Scientist: What surface of the target does this nanobody cover?

Colleague: It covers a patch of beta strands and adjoining loops on a transthyretin/hydroxyisourate hydrolase domain-containing protein from Pseudomonadota. The structures and binding effects we discuss all come from prediction, and none from measurement.

Scientist: The target sequence is: MAVISSHVLDSVKGISAAGVRVEFFQLSEDRSAQRLFETHSDSEGRISEPVAIEDNPADTMYELVFHTGDYFPVAVIAQGSHHNMQSVVVRISLPDPDARYHIPVVLSPHSYTVWWSG

The starting nanobody is: EVQLVESGGGLVQPGGSLTLSCAASGSDISNEFTAWYRQAPGKKRELVAGIVHGDFTIYADSVKGRFTISRDNAKNSVYLQMNSLRAEDTAVYYCAVDLSIDDPGYHWGQGTLVTVSS

Structure prediction before any mutation:
């Protein structure tokens, strides 16, 4: 089984971002999505979820979705006439079905930084 | 296996400065989130500063404007410049790196003591 993990950080406060809802989807060729898991970052801002992908083609695409709109107050985002960033979506391939994939993210209300470890 | 060795701690007067160093061996940390944490007596361990790929940095509110995190990828090292030190900065300072090889959590150094006292 592969493992999808992350560390979610809040750049405004300089802390780990706890309670962020995270979903993980397998995509089909027609862009329909099957949810493989839904979780929340823990008290240290972490997620770690096993996924059974051994039977999938190696070029299968997945999306890791961080629901950042749920984490940042709506009132703060809505004070200006700005576009509201409701989620951060990272589309990835997982060619090794037995590897660990660590994809941390640093969040702001108006920006993010995502990278993979390795 | 990654090993992290902190150095540069010591006794310093209020208003003084110190530079902490964290040398990593066993893995290249240049693409990893690396952070300084601290733990004062009777308190829980807290994030002080973090640095990610592309030199994006985050800071705890209590240290903003006084502390600067940096790295030297050629030396596989991360630094914490601490200026305008206060008594409340007294703590054991830990270097941590967020690698994909263990889940969950950081790989930690052994810590270096910083004492701010007259």
């Amino acid at each position: 089984m592969a493992v999808i993990s992350s560390h979610v950080l809040d750049s405004v406060k300089g802390i780990s971002a706890a309670g962020v809802r995270v979903e993980f989807f397998q995509l089909s060729e027609d862009r329909s999505a099957q949810r493989l898991f839904e979780t929340h970052s823990d008290s240290e801002g972490r997620i770690s979820e096993p996924v059974a992908i051994e039977d999938n083609p190696a070029d299968t695409m997945y999306e890791l979705v961080f629901h950042t709109g749920d984490y940042f107050p709506v009132a703060v985002i809505a004070q200006g006439s700005h576009h509201n960033m409701q989620s951060v979506v990272v589309r990835i391939s997982l060619p090794d079905p037995d590897a660990r994939y660590h994809i941390p993210v640093v969040l702001s209300p108006h920006s993010y930084t995502v990278w993979w470890s390795g | 296996e990654v090993q992290l060795v902190e150095s540069g701690g010591g006794l310093v007067q209020p208003g003084g400065s110190l530079t902490l160093s964290c040398a990593a061996s066993g893995s290249d940390i240049s693409n990893e989130f690396t952070a300084w944490y601290r733990q004062a007596p009777g308190k829980k361990r807290e994030l002080v500063a973090g640095i990610v790929h592309g030199d994006f940095t985050i800071y705890a509110d209590s240290v903003k404007g006084r502390f600067t995190i940096s790295r030297d990828n050629a030396k596989n090292s991360v630094y914490l410049q601490m200026n305008s030190l206060r008594a409340e900065d007294t703590a054991v300072y830990y270097c941590a790196v967020d690698l994909s090889i263990d889940d969950p959590g950081y790989h930690w150094g052994q810590g270096t003591l910083v004492t701010v006292s007259s």

How do they meet?

Colleague: Numbering each chain sequentially, with no antibody scheme, the binder's CDR1 places E32 at target S117 and F33 against L9 and W115. In CDR2, V52, F56 and I58 touch target W115, V106 and S11, respectively. In CDR3, D98, S100 and Y106 cover the area around target H7, R46 and H102. Framework residues L47 and K64 reach target G14 and V12. Each round is compared with the reference, the best design so far.

Scientist: Does F33R compromise binding relative to the starting design?

Colleague: Yes, it is predicted to. Binder F33 rests on target L9 and W115, whereas the arginine variant has no reliable placement. A charged group is presumably a poor substitute for an aromatic ring on this nonpolar patch, and F33 stays.

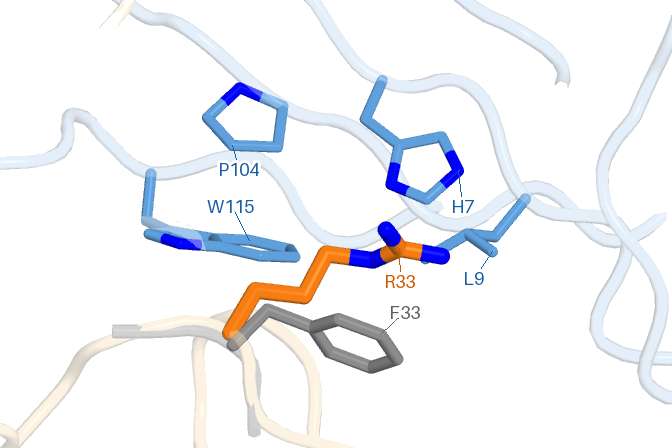
F33R on the reference pose, with the old side chain gray, the new one orange, and target H7, L9, P104 and W115 blue. The close-ups each come from a single predicted structure, whose polar contacts are dashed; some don't hold up in repeat predictions, and the text doesn't count them.

Scientist: With D98S, would the binder hold the target more firmly?

Colleague: No, less firmly, by prediction. D98 in CDR3 hydrogen-bonds to target H7 and H102 and forms a salt bridge with R46. The variant's pose is uncertain, but serine is shorter and uncharged, so it probably cannot sustain that network.

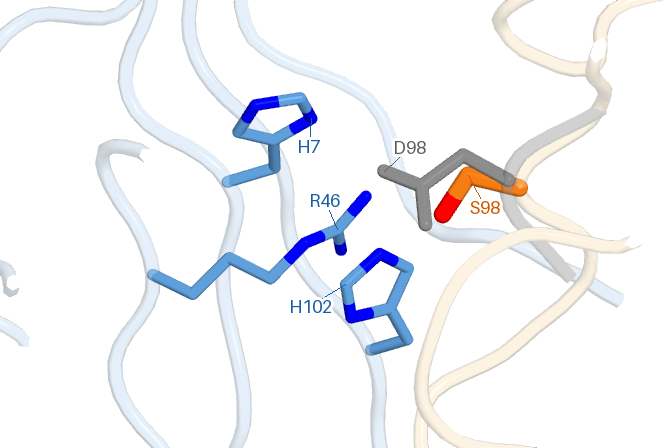
D98S on the reference pose, with target H7, R46 and H102.

Scientist: How would binding shift if the binder took on S100I?

Colleague: It is not expected to shift. Binder S100 touches target H102. Isoleucine keeps that contact, leans on target R100 and hydrogen-bonds to it through its own backbone. The added contacts bring no evident benefit, so the reference keeps serine.

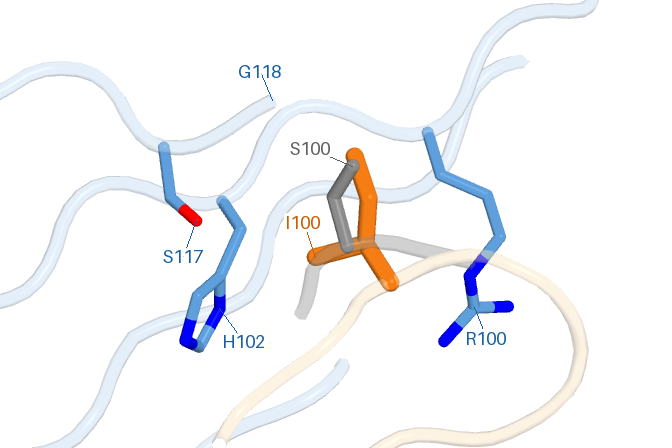
S100I beside target R100, H102, S117 and G118.

Scientist: How would you describe the impact of D98N on binding?

Colleague: Negative, according to the prediction. Asparagine is close to aspartate in size and can still form hydrogen bonds, yet this variant cannot be placed with confidence. That suggests the negative charge facing target R46 matters beyond shape alone.

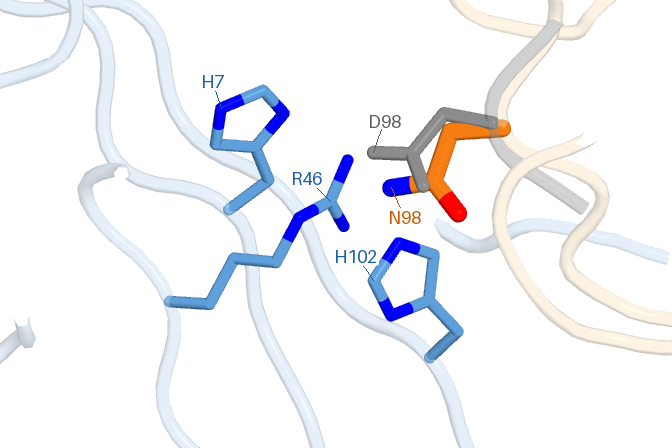
D98N on the reference pose, near target H7, R46 and H102.

Scientist: How does D103S+Y106V change affinity?

Colleague: It lowers the predicted affinity. In CDR3, D103 has no consistent partner at this stage, while Y106 lies against target H7. Valine may be too short to replace that ring, but the variant's geometry is unresolved and the two mutations cannot be judged separately.

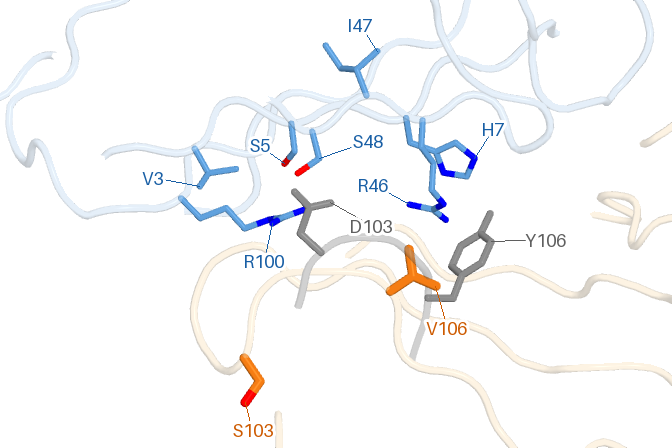
D103S+Y106V with target residues including H7, R46, S48 and R100.

Scientist: Is the V52L version a better binder than the reference?

Colleague: No, it is predicted to be poorer. V52 in CDR2 sits against target W115, and no dependable pose emerges with leucine. Both side chains are hydrophobic, so the likelier difficulty is fitting a longer one beside the tryptophan.

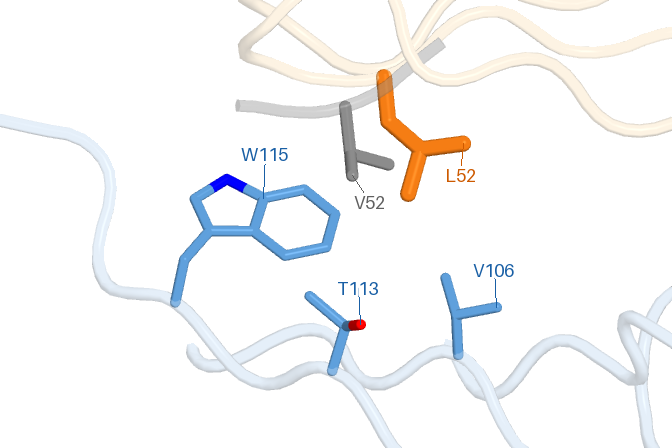
V52L near target V106, T113 and W115.

Scientist: Does D98T compromise binding relative to the reference?

Colleague: Yes, computed binding suffers. Threonine's contacts are unknown because the pose is unreliable. Like serine and asparagine, it is polar but neutral, which again points to the value of aspartate's salt bridge with target R46.

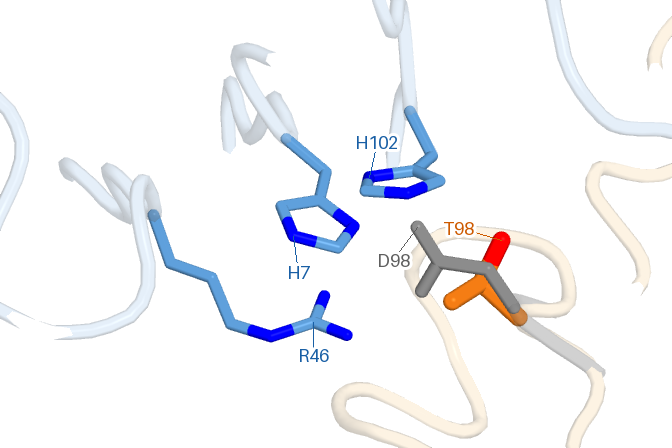
D98T on the reference pose, facing target H7, R46 and H102.

Scientist: Would I58E give the binder a firmer hold?

Colleague: No, a looser one is expected. I58 in CDR2 nestles against target S11 in a loop, and the glutamate variant has no trustworthy placement. Partly burying a carboxylate without a compensating charge could be costly. The starting design remains the reference.

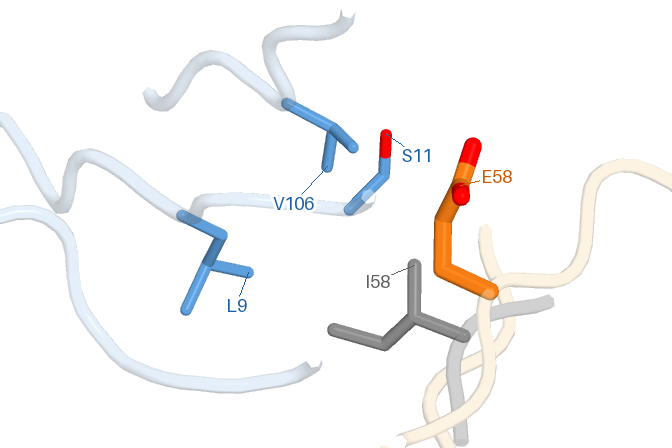
I58E beside target L9, S11 and V106.

Scientist: How would binding shift with F56I?

Colleague: It is predicted to strengthen. Binder F56 touches target V106, whereas isoleucine settles against T113, another strand residue. Framework L47 also gains contact with target I15. The smaller, branched side chain may let this face of the nanobody seat more comfortably. F56I is carried forward into the reference.

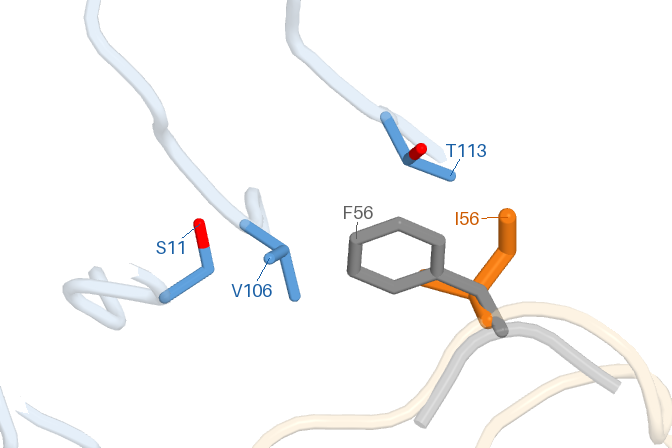
F56I with target S11, V106 and T113.

Scientist: What is the impact of D103N?

Colleague: Strongly negative, in the prediction. In the updated reference, binder D103 hydrogen-bonds to target S48 and lies against R100, forming a salt bridge. The asparagine variant yields no convincing pose, plausibly because an amide cannot supply that charge pairing. A residue with no steady partner in one design can thus be engaged in a close relative.

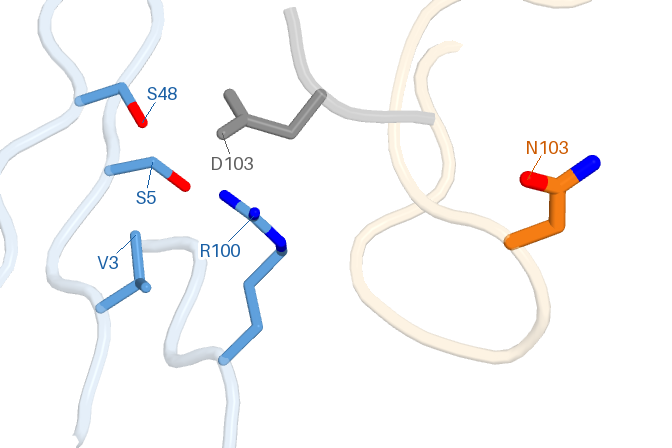
D103N on the reference pose, with target V3, S5, S48 and R100.

Scientist: How does H53F change affinity?

Colleague: It raises the modelled affinity. H53 in CDR2 has no stable contact, but phenylalanine meets target W115, and its less polar ring probably suits the broad indole surface. In CDR3, S100 also gains contact with target S117, and the D102 backbone hydrogen-bonds to target R100. The reference now carries F56I+H53F.

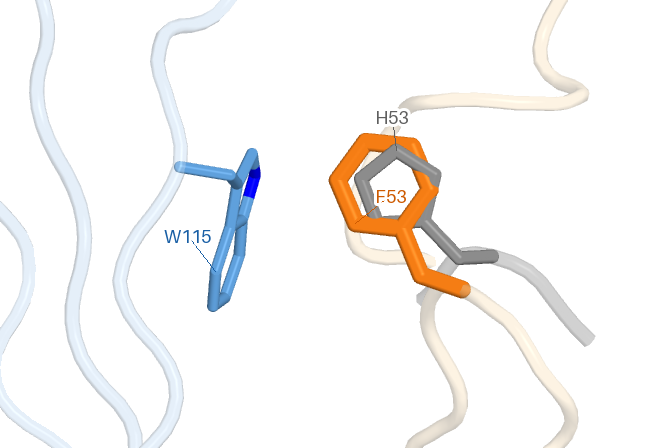
H53F beside target W115.

Scientist: On this background, is the V52L version a better binder than the reference?

Colleague: No, it is predicted to be far poorer. Binder V52 still touches target W115, and the leucine variant again cannot be positioned reliably. With binder F53 now against the same tryptophan, there may be even less room for extra bulk.

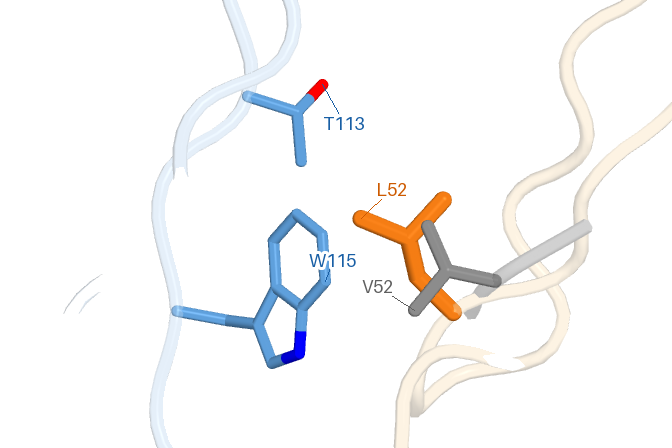
V52L with target T113 and W115.

Scientist: Does Y106D compromise binding?

Colleague: Yes, predicted binding weakens. Binder Y106 covers target H7. Aspartate instead forms a salt bridge with target R46, but also sits near the negatively charged E44. Elsewhere, binder I101 gains contact with target G118, while the D102 backbone loses its bond to target R100. Repulsion and the lost contacts seem to outweigh the new salt bridge, so tyrosine stays.

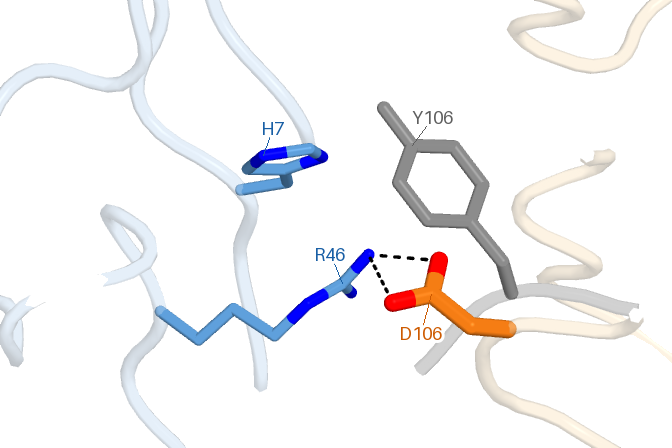
Y106D near target H7 and R46.

Scientist: With F33N+V52L, would the binder hold on more firmly?

Colleague: No, much less firmly, as computed. In the reference, F33 touches target L9 and V52 touches W115; how the double mutant sits is unclear. V52L alone is already very unfavorable on this background, so this round says little about F33N itself.

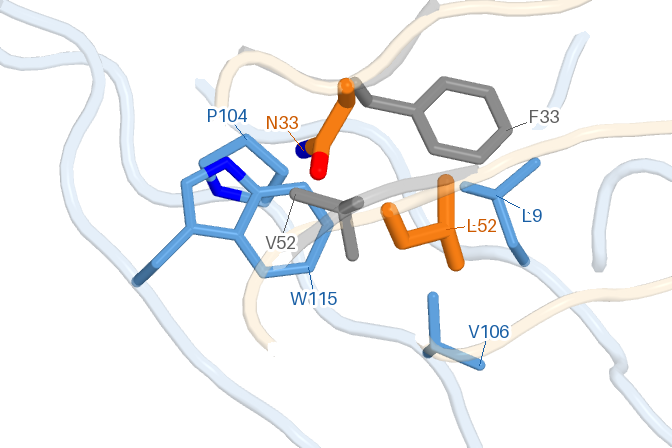
F33N+V52L on the reference pose, with target L9, P104, V106 and W115.

Scientist: How would binding shift if the binder took on E32L?

Colleague: It is predicted to stay about level. E32 in CDR1 hydrogen-bonds to target S117 and the backbone of G118. Leucine simply rests on S117, while the backbone of binder N31 gains bonds to target W115 and S117. Meanwhile, binder S100 leaves target S117, and D102 loses its backbone bond to target R100. The gains and losses appear to cancel, and the reference keeps E32.

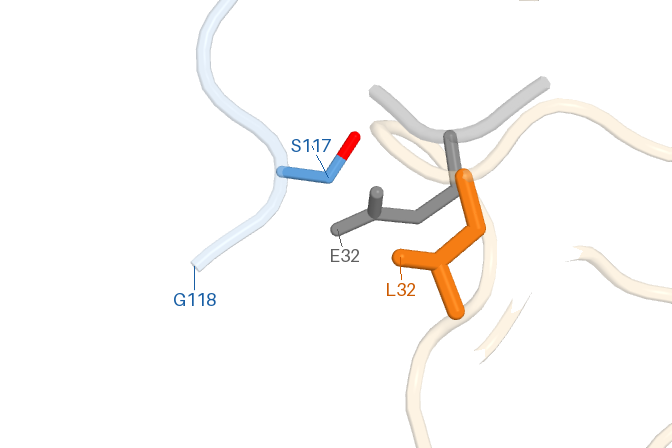
E32L beside target S117 and G118.

Scientist: How would you describe the impact of V52A+S100N?

Colleague: Positive, the prediction says. Alanine keeps valine's contact with target W115 using less bulk. Where binder S100 touches only target S117, asparagine lies against R100, H102 and S117 and hydrogen-bonds to the R100 backbone. Binder F33 also gains target H7. An easier fit at the tryptophan and an amide that reaches the target's strand could both help, but neither is tested alone. Both mutations join the reference.

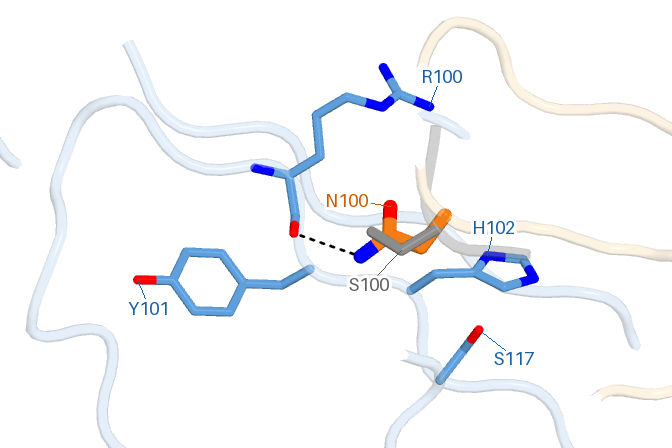
S100N with target R100, Y101, H102 and S117.

Scientist: How does F33N alone change affinity?

Colleague: It sharply lowers the expected affinity. Binder F33 now spans target H7, L9 and W115, and the asparagine variant has no well-defined pose. A small polar amide probably cannot cover that surface. Together with F33R, this suggests a need for a large nonpolar side chain.

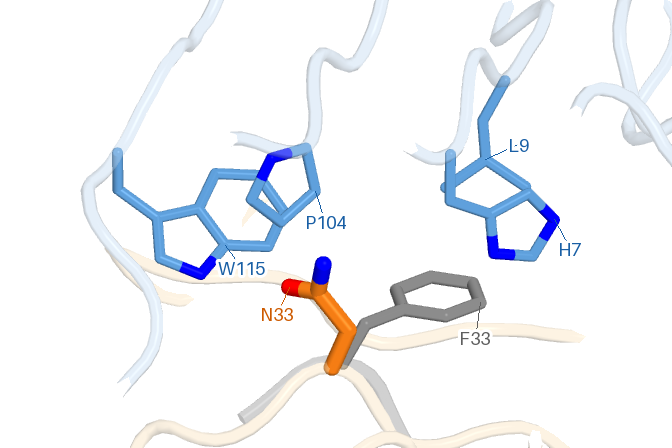
F33N on the reference pose, among target H7, L9, P104 and W115.

Scientist: Is the D98Q+P104Q version a better binder than the reference?

Colleague: No, it is predicted to be much poorer. Binder D98 touches and hydrogen-bonds to target H7 and pairs with R46, while binder P104 rests on target S48. The variant's arrangement is uncertain. Losing the charge fits the other D98 results, and losing proline may loosen CDR3, but their shares cannot be separated.

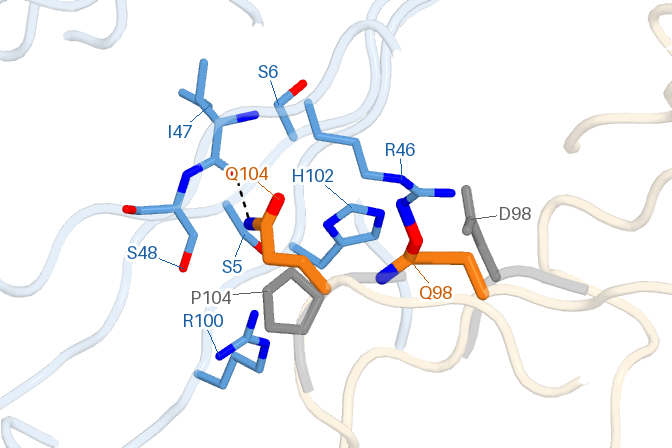
D98Q+P104Q with target residues including R46, S48, R100 and H102.

Scientist: Which design ranks best overall?

Colleague: The one carrying V52A+H53F+F56I+S100N. It is predicted to bind far better than the start, with moderate confidence in its modelled interface. Its sequence is: EVQLVESGGGLVQPGGSLTLSCAASGSDISNEFTAWYRQAPGKKRELVAGIAFGDITIYADSVKGRFTISRDNAKNSVYLQMNSLRAEDTAVYYCAVDLNIDDPGYHWGQGTLVTVSS

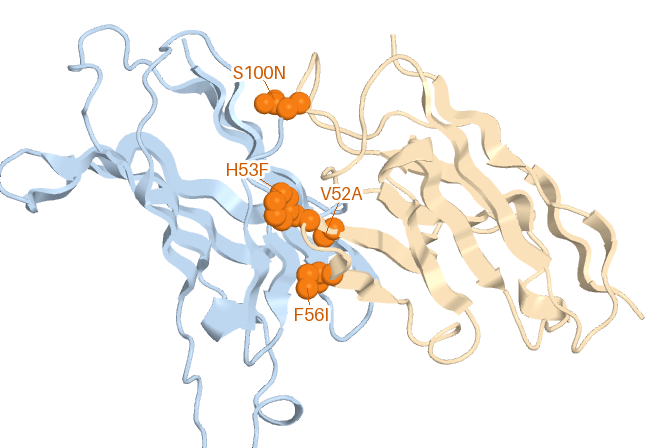
The whole final complex, with the target pale blue, the binder pale orange and the side chains that differ from the start as orange spheres.

Scientist: What does this target want from a binder?

Colleague: The predictions favor well-fitted nonpolar side chains around target L9, T113 and W115: aromatic rings at binder positions 33 and 53, a small residue at 52, and isoleucine at 56 and 58. Around target H7, R46 and H102, they favor aspartate at binder 98 for its charge and tyrosine at 106 for its ring. Asparagine at 100 is supported only together with alanine at 52. Binder D103 also looks worth keeping, although it has no steady contact in the final model, while position 32 accepts glutamate or leucine.

They argue against charged or polar replacements at binder 33, leucine at 52, an acid at 58 or 106, and removing the charge at 98 or 103. They also caution against judging a mutation by a new contact alone, since even an added salt bridge can accompany weaker predicted binding.